Engineer: The target is cytochrome b-c1 complex subunit 6 from Metastrongylidae: MPPKKDSKPKKESAEGGGDQLQQWRERCADKAADLKNILEECNERVRSRKKTGETCAQEMLDYVKKIDECAVKKAFAELR

The starting binder is an antibody Fv: VH: DVKLQESGGGSVKLGGSLKLSCVVSGFTFSGLGESWVRQTPEKRLELVAVIFVTLDMEYYPDNVKGRFTISRDNAENTLYLQMSSLKSEDTALYYCARLDPKDKVIAYWGQGTSVTVSS VL: DIQLTQSPASLAVSLGQRATISCRASQSVVYRGRKLLHWYQHKPGQPPKLLIKYASTLASGVPARFSGSGSGTDFTLNIHPVEEEDTATYYCQHQLQLPFTFGGGTKLEIK

Predicted complex (target, then binder):
């Protein structure tokens, strides 16, 4: 019989081990929705003011931190 | 326990290219700002690239934008800096550096790799 | 870019005395109550080492003889009492916006 064509590509293979953390980052994005909104509000404010140099660095770092905390926790739990 | 080790530095002629590597060991699962910081011969410290893997975003200051590219190989836990169109002002000691995820402050640095750009 | 100006550029301090290093930013680096100013120690042949985060909080393993203060545009690093191993260049760094920039450095020598 040929290999099953309906394999579960969403179940990442072992050769994609580093992708497990990135998959959890994608799943964890919803847990940081409030911080994403804050980041987007900051981005809109910066764009509308036409200021040079200003960025939303702190909002970006807060958002990424929240995602990574969730993703690392989930990925570590799966390795147990 | 986090260790960063740069490599790939050397001498290169004006207009040349060079690719730096930084292997990260120890704490390996942070997507917070991983960066390259250089120390000039005048002892100034300058950020030259940052990558935020979680956002799929990179930042470059104007003096290197279009010439430098930061990238990450997650499988090898390695950060890269591809430099092209090199100028004499790019002569420096290049550090890779990472933010501590708890503090969001640059806290982990490698030993640096030296780049000399000569005519 | 936000410019950080350190003073003095160098100083020599007797063993056991106080060293005071200033950092002035071209604009406030306080954002929503956070003082986004950090201090690093850099000894030749070693990578930079984080000393003070968020103006006044000691990084892990840093001796209590280091302290930081300030707000807005004006920040200070104090070392008291100064010891032999404190010979280094000290840099302030801000994190308000990209690029994160560093002060020009202050070289401390023990006389």
């Amino acid at each position: 019989m040929p290999p099953k064509k309906d394999s579960k590509p969403k179940k990442e293979s072992a050769e994609g081990g580093g992708d497990q953390l990135q998959q959890w980052r994608e799943r964890c994005a919803d847990k940081a929705a409030d911080l994403k909104n804050i980041l987007e509000e900051c981005n809109e404010r910066v764009r509308s003011r036409k200021k040079t140099g200003e960025t939303c660095a702190q909002e970006m770092l807060d958002y990424v931190k929240k995602i990574d905390e969730c993703a690392v926790k989930k990925a570590f739990a799966e390795l147990r | 326990d986090v260790k960063l080790q740069e490599s790939g530095g050397g001498s290169v002629k004006l207009g040349g290219s060079l690719k730096l590597s930084c292997v990260v060991s120890g704490f390996t699962f942070s997507g917070l700002g991983e960066s390259w910081v250089r120390q000039t011969p005048e002892k100034r410290l300058e950020l030259v690239a940052v990558i935020f893997v979680t956002l799929d975003m990179e930042y470059y200051p104007d003096n290197v934008k279009g010439r430098f590219t930061i990238s990450r190989d997650n499988a090898e836990n390695t950060l890269y800096l591809q430099m092209s169109s090199l100028k004499s002002e790019d002569t420096a000691l290049y550090y890779c550096a990472r933010l501590d995820p708890k503090d969001k402050v640059i806290a982990y640095w490698g030993q640096g790799t030296s780049v000399t750009v000569s005519s | 870019d936000i410019q950080l100006t350190q003073s003095p550029a160098s100083l020599a301090v007797s063993l056991g005395q106080r060293a005071t290093i200033s950092c002035r930013a071209s604009q406030s680096v306080v954002y929503r109550g956070r003082k986004l100013l950090h201090w690093y120690q850099h000894k030749p042949g070693q990578p930079p080492k984080l000393l003070i985060k968020y103006a006044s909080t000691l990084a892990s393993g840093v001796p209590a003889r280091f302290s930081g203060s300030g707000s807005g545009t004006d920040f200070t690093l104090n070392i008291h009492p100064v010891e032999e191993e404190d010979t280094a260049t000290y840099y302030c760094q801000h994190q308000l916006q990209l690029p994160f920039t560093f002060g020009g450095g202050t070289k401390l020598e023990i006389k």

How does it sit?

Analyst: Every structure and outcome here is a prediction, not a measurement. Numbering runs sequentially along each chain, and residues without VH or VL belong to the target. The VH loops cover a helical face from Met60 to Val72 and reach Arg25. The VL loops gather around Thr55, Gln58 and Asp62.

Engineer: Take VH F52W, VH K104I and VL Y31N. VH Phe52 rests on Met60 and Leu61, VH Lys104 salt-bridges Asp62, and VL Tyr31 hydrogen-bonds Glu59. Is this mutant a better binder?

Analyst: No, it is predicted to be far poorer, with no reliable placement. Losing two polar partners for acidic residues may contribute.

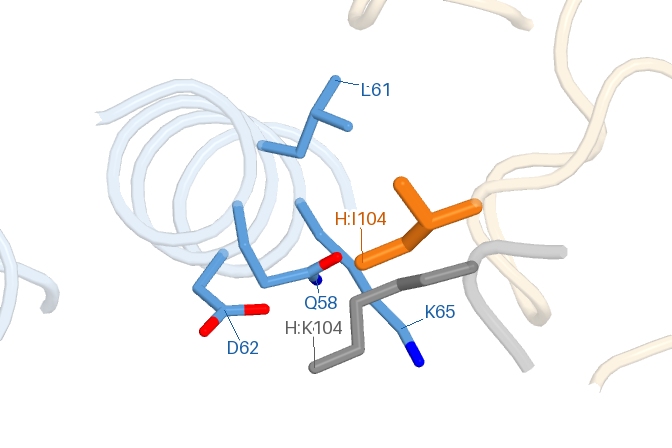
VH K104I is shown near Leu61, Asp62 and Lys65, with the old side chain gray, the new orange and target residues blue. Dashes in these pictures mark polar contacts in a single prediction; the discussion ignores those that don't recur across predictions.

Engineer: VH Ser30 grazes Arg25 and Asp68, VL Gln97 hydrogen-bonds the Gly53 backbone, and VL Phe100 touches Ala57. Do VH S30W, VL Q97A and VL F100I favor binding or disfavor it?

Analyst: They strongly disfavor predicted binding. No dependable pose emerges, so contacts cannot explain why.

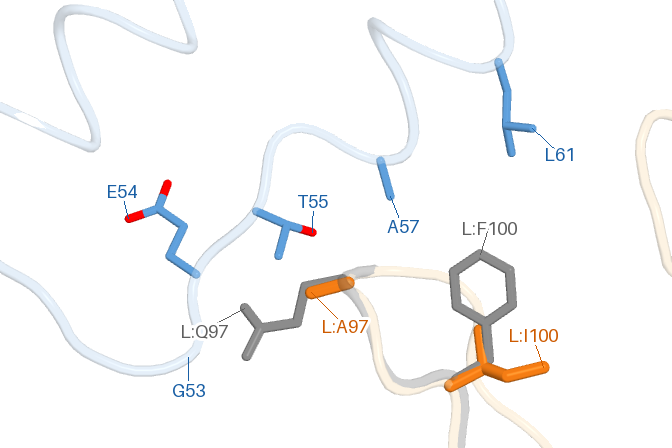
VL Q97A and VL F100I are overlaid on the parent's pose near Gly53 and Ala57.

Engineer: VH Thr54 hydrogen-bonds Arg25 and Asp68, and VL Leu36 touches Gln58. Where does VH T54I with VL L36V stand?

Analyst: Ahead in predicted binding, so it becomes the parent. VH Ile54 trades those bonds for packing, VL Val36 still meets Gln58, and VH Phe29 gains Leu21. Either swap could be responsible.

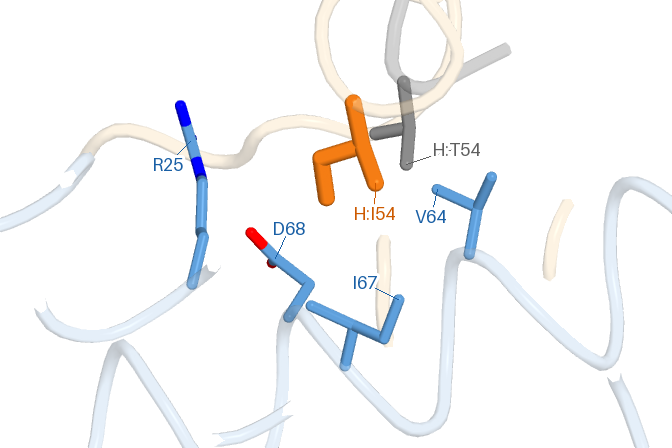
VH T54I appears among Arg25, Val64, Ile67 and Asp68.

Engineer: VH Thr28 has no lasting contact, while VH Ile54 lies against Arg25, Val64, Ile67 and Asp68. Does binding get worse or better with VH T28I and VH I54T?

Analyst: Most likely neither, by prediction, so the parent stays. VH Ile28 finds no partner, and VH Thr54 regains both hydrogen bonds. That hints that VL L36V supplies the earlier gain.

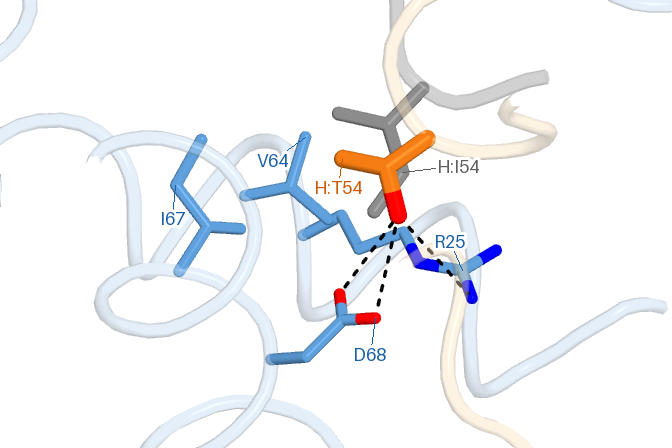
VH I54T is shown with Arg25, Val64, Ile67 and Asp68.

Engineer: The VH Gly31 backbone hydrogen-bonds Asp68, and VL Leu96 skims Ala57 and Gln58. Tighter or looser after VH G31Y and VL L96Y?

Analyst: Neither, really, as modelled, and neither is kept. Both tyrosines repeat the old contacts, plausibly because a backbone bond and a glancing touch ask little of side chains.

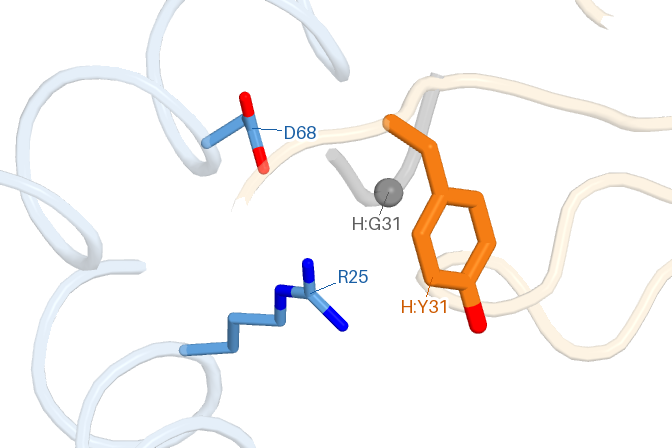
VH G31Y appears near Arg25 and Asp68.

Engineer: Consider VH L55N, VH P101E and VL R34E. VH Leu55 covers Met60, Tyr63 and Val64, VH Pro101 grazes Lys65 and Asp68, and VL Arg34 bonds with Gln58 and Asp62. Is this a better binder?

Analyst: No, it is computed to be poorer. The VH Glu101 backbone bonds to Lys65, but VH Asn55 only brushes Tyr63 and VL Glu34 disengages. Lost hydrophobic packing and repulsion from Asp62 are both plausible causes.

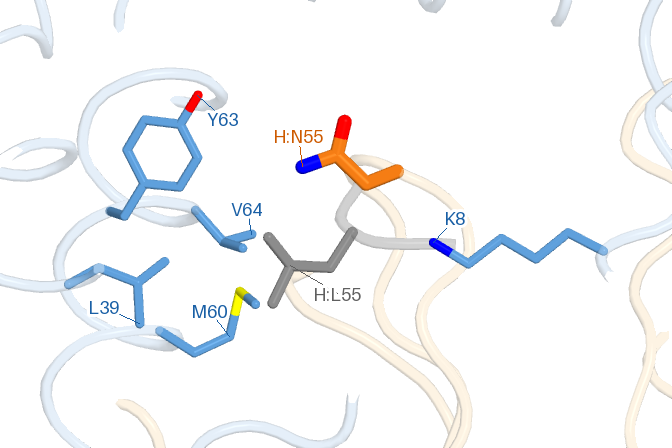
VH L55N is shown with Met60, Tyr63 and Val64.

Engineer: VH Ser30 skims Arg25 and Asp68, and VL Phe100 now only brushes Ala57 and Leu61. Do VH S30L and VL F100T favor binding?

Analyst: They heavily disfavor it in the prediction. VH Leu30 reaches Leu21 and Ala71, VL Thr100 has no stable contact, and VH Gly31 and VH Ile54 lose their hold on Asp68. Added bulk may displace the VH loop, or VL Phe100 may support the binding site's shape.

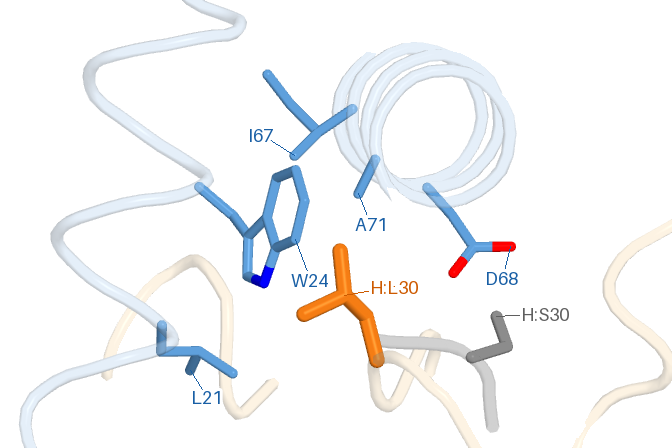
VH S30L appears near Leu21, Asp68 and Ala71.

Engineer: VH Phe27 touches Phe76, and VH Phe29 touches Leu21. Where does VH F27S with VH F29W stand?

Analyst: Level with the parent in predicted binding, so it is set aside. VH Ser27 loses contact and VH Gly31 loses its Asp68 bond, while the VH Trp29 backbone bonds to Arg25, perhaps compensating.

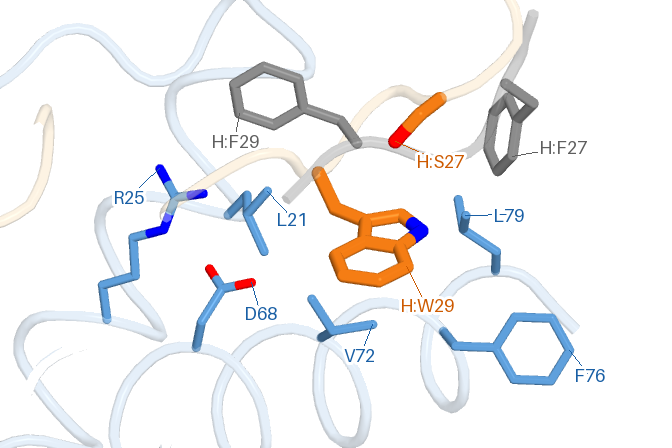
VH F29W and VH F27S are shown with Leu21, Arg25 and Phe76.

Engineer: VH Ser30 grazes Arg25 and Asp68, and VL Val36 meets Gln58. Worse or better with VH S30G and VL V36T?

Analyst: Neither is expected, and the parent stays. Both keep those contacts, probably because glycine adds no bulk and threonine resembles valine in shape.

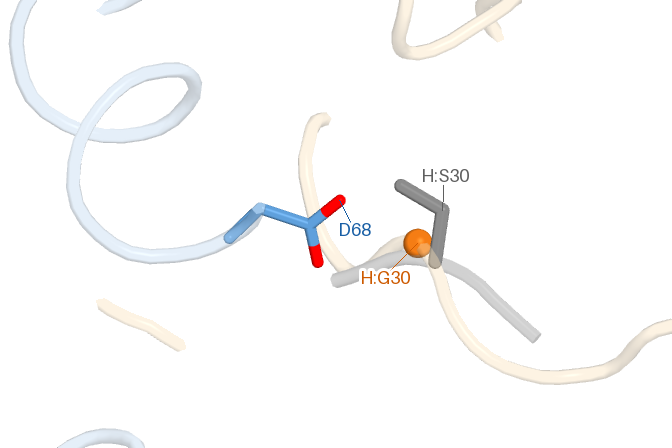
VH S30G appears beside Asp68.

Engineer: VH Val53 skims Arg25, VH Ile54 lies against Arg25, Val64, Ile67 and Asp68, and VH Pro101 brushes Lys65 and Asp68. Tighter or looser after VH V53P, VH I54T and VH P101L?

Analyst: Tighter, as modelled, making this the parent. VH Pro53 makes little contact, and VH Thr54 recovers its hydrogen bonds. VH Leu101 bonds to Lys65 through its backbone and lies along Lys65, Asp68 and Glu69. Packing against those charged side chains' carbon stems may help, though no swap is isolated.

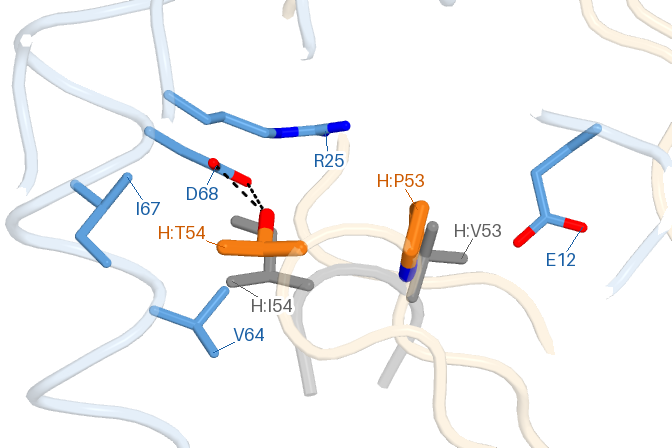
VH I54T and VH V53P are shown with Arg25, Val64 and Asp68.

Engineer: VL Tyr31 contacts Gln58 and Glu59, while VL Arg34 hydrogen-bonds Gln58 and salt-bridges Asp62. Do VL Y31D and VL R34L make a better binder?

Analyst: No, a far poorer one is predicted, without a trustworthy pose. Adding negative charge and removing positive charge probably suits this acidic patch badly.

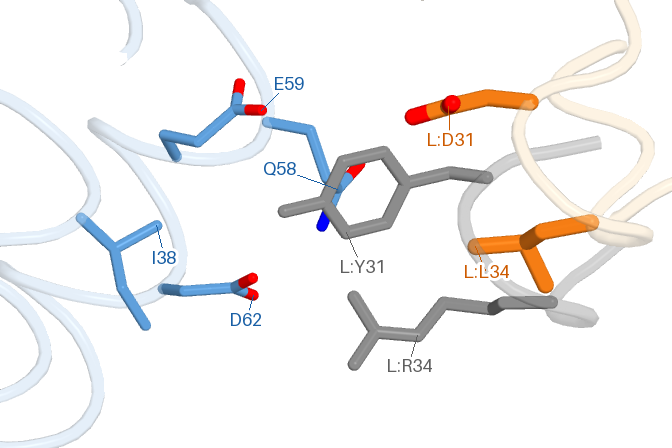
VL Y31D and VL R34L appear near Gln58, Glu59 and Asp62.

Engineer: VH Leu32 rests on Val64 and Lys65, and VH Thr54 bonds with Arg25 and Asp68. Do VH L32F and VH T54I favor binding or disfavor it?

Analyst: They disfavor predicted binding. VH Phe32 keeps only Val64, VH Ile54 lacks the hydrogen bonds, and VH Leu101 loses its bond to Lys65. Since earlier mutants tolerate VH Ile54, crowding by the ring is a reasonable suspicion.

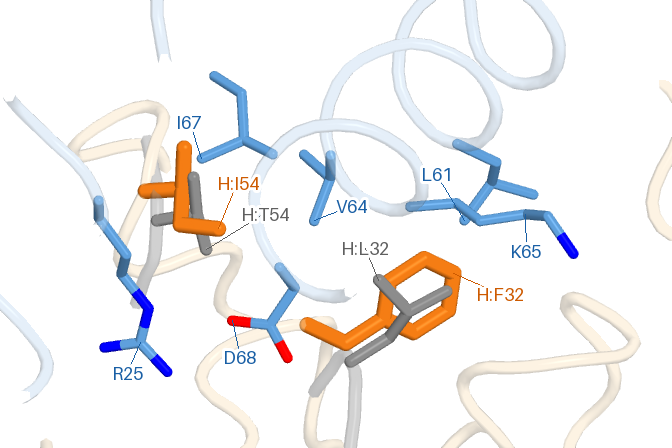
VH T54I and VH L32F are shown with Arg25, Val64, Lys65 and Asp68.

Engineer: VH Leu32 touches Val64 and Lys65, and VH Leu55 covers Met60, Tyr63 and Val64. Where does VH L32I with VH L55I stand?

Analyst: Ahead, by prediction, and it becomes the parent. VH Ile32 meets Val64 and Asp68, while VH Ile55 keeps leucine's partners. VH Phe29 gains Phe76, and the VH Pro53 backbone bonds to Gln22. Different branching at either site may refine the fit while preserving hydrophobicity.

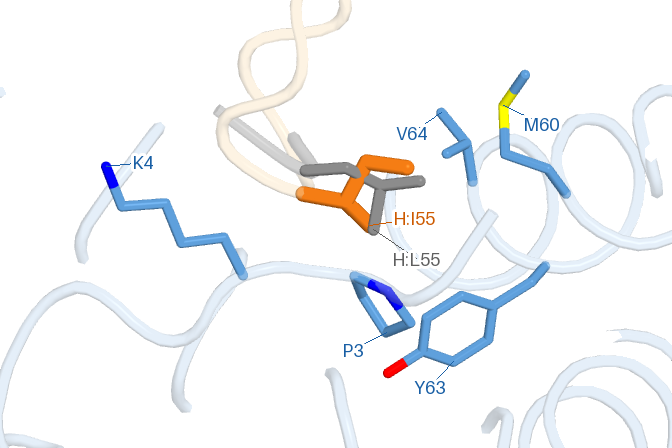
VH L55I appears beside Met60, Tyr63 and Val64.

Engineer: VL Tyr31 leans on Gln58 and Glu59, and VL Leu98 holds Thr55 by packing and a backbone bond. Worse or better with VL Y31F and VL L98M?

Analyst: Most likely neither, as computed, so the parent stays. Those contacts persist, suggesting that the tyrosine hydroxyl is dispensable and methionine can stand in for leucine.

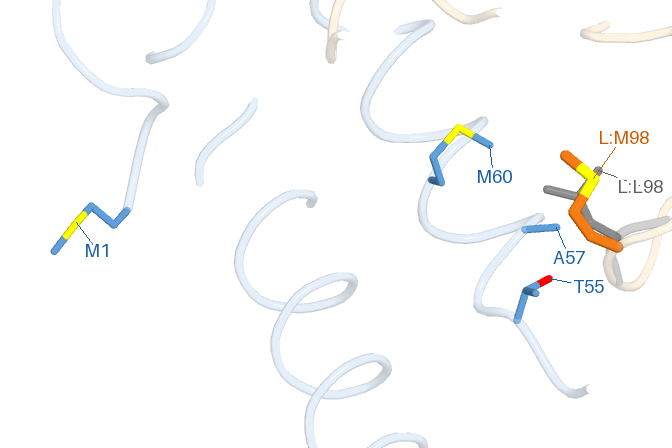
VL L98M is shown with Thr55, Ala57 and Met60.

Engineer: VH Lys104 touches Leu61 and Lys65 and salt-bridges Asp62, while VL Phe100 skims Ala57 and Leu61. Tighter or looser after VH K104R and VL F100Y?

Analyst: Looser, in the prediction. VH Arg104 keeps lysine's contacts and VL Tyr100 grazes Leu61, but VL Val36 leaves Gln58 and VL Leu98 loses its Thr55 bond. Either larger side chain might shift the VL loops.

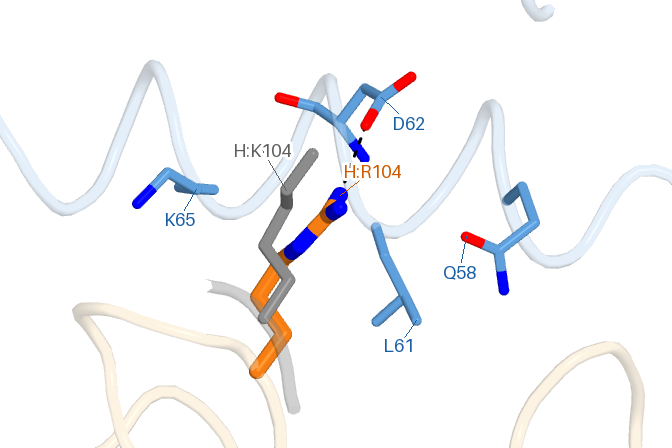
VH K104R appears near Leu61, Asp62 and Lys65.

Engineer: Which design is best overall?

Analyst: The one carrying VH L32I, V53P, L55I and P101L with VL L36V, and with VH Thr54 restored. It has a confidently modelled interface and is predicted to bind far better than the start: VH: DVKLQESGGGSVKLGGSLKLSCVVSGFTFSGIGESWVRQTPEKRLELVAVIFPTIDMEYYPDNVKGRFTISRDNAENTLYLQMSSLKSEDTALYYCARLDLKDKVIAYWGQGTSVTVSS VL: DIQLTQSPASLAVSLGQRATISCRASQSVVYRGRKVLHWYQHKPGQPPKLLIKYASTLASGVPARFSGSGSGTDFTLNIHPVEEEDTATYYCQHQLQLPFTFGGGTKLEIK

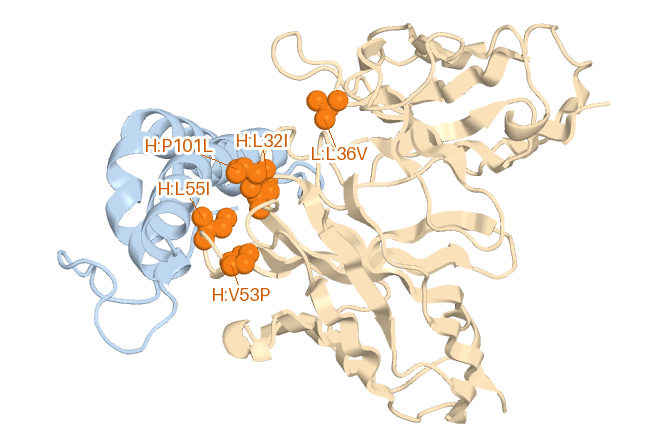
The final complex shows the target pale blue, the binder pale orange and side chains differing from the start as orange spheres.

Engineer: What does this target want from a binder?

Analyst: The predictions favor hydrophobic cover over Met60, Leu61, Tyr63 and Val64, supplied by VH Ile32, Phe52, Ile55 and Met57. VH Leu101 extends the packing toward Val72, and VH Phe29 reaches Phe76. Beside Arg25 and Asp68, VH Thr54 offers hydrogen bonds, though isoleucine can also fit.

They also favor positive charges facing Asp62, from VH Lys104 and VL Arg34, with an aromatic ring at VL 31 and a compact branched residue at VL 36 against Gln58. Backbone bonds from VL Gln95 and Leu98 hold Gln58 and Thr55.

The cautions come from combined swaps, so individual blame is uncertain. Avoid acidic residues at VL 31 and 34, a polar residue at VH 55, added bulk at VH 30, 32 or 52, and replacing VL Phe100, however light its contact looks.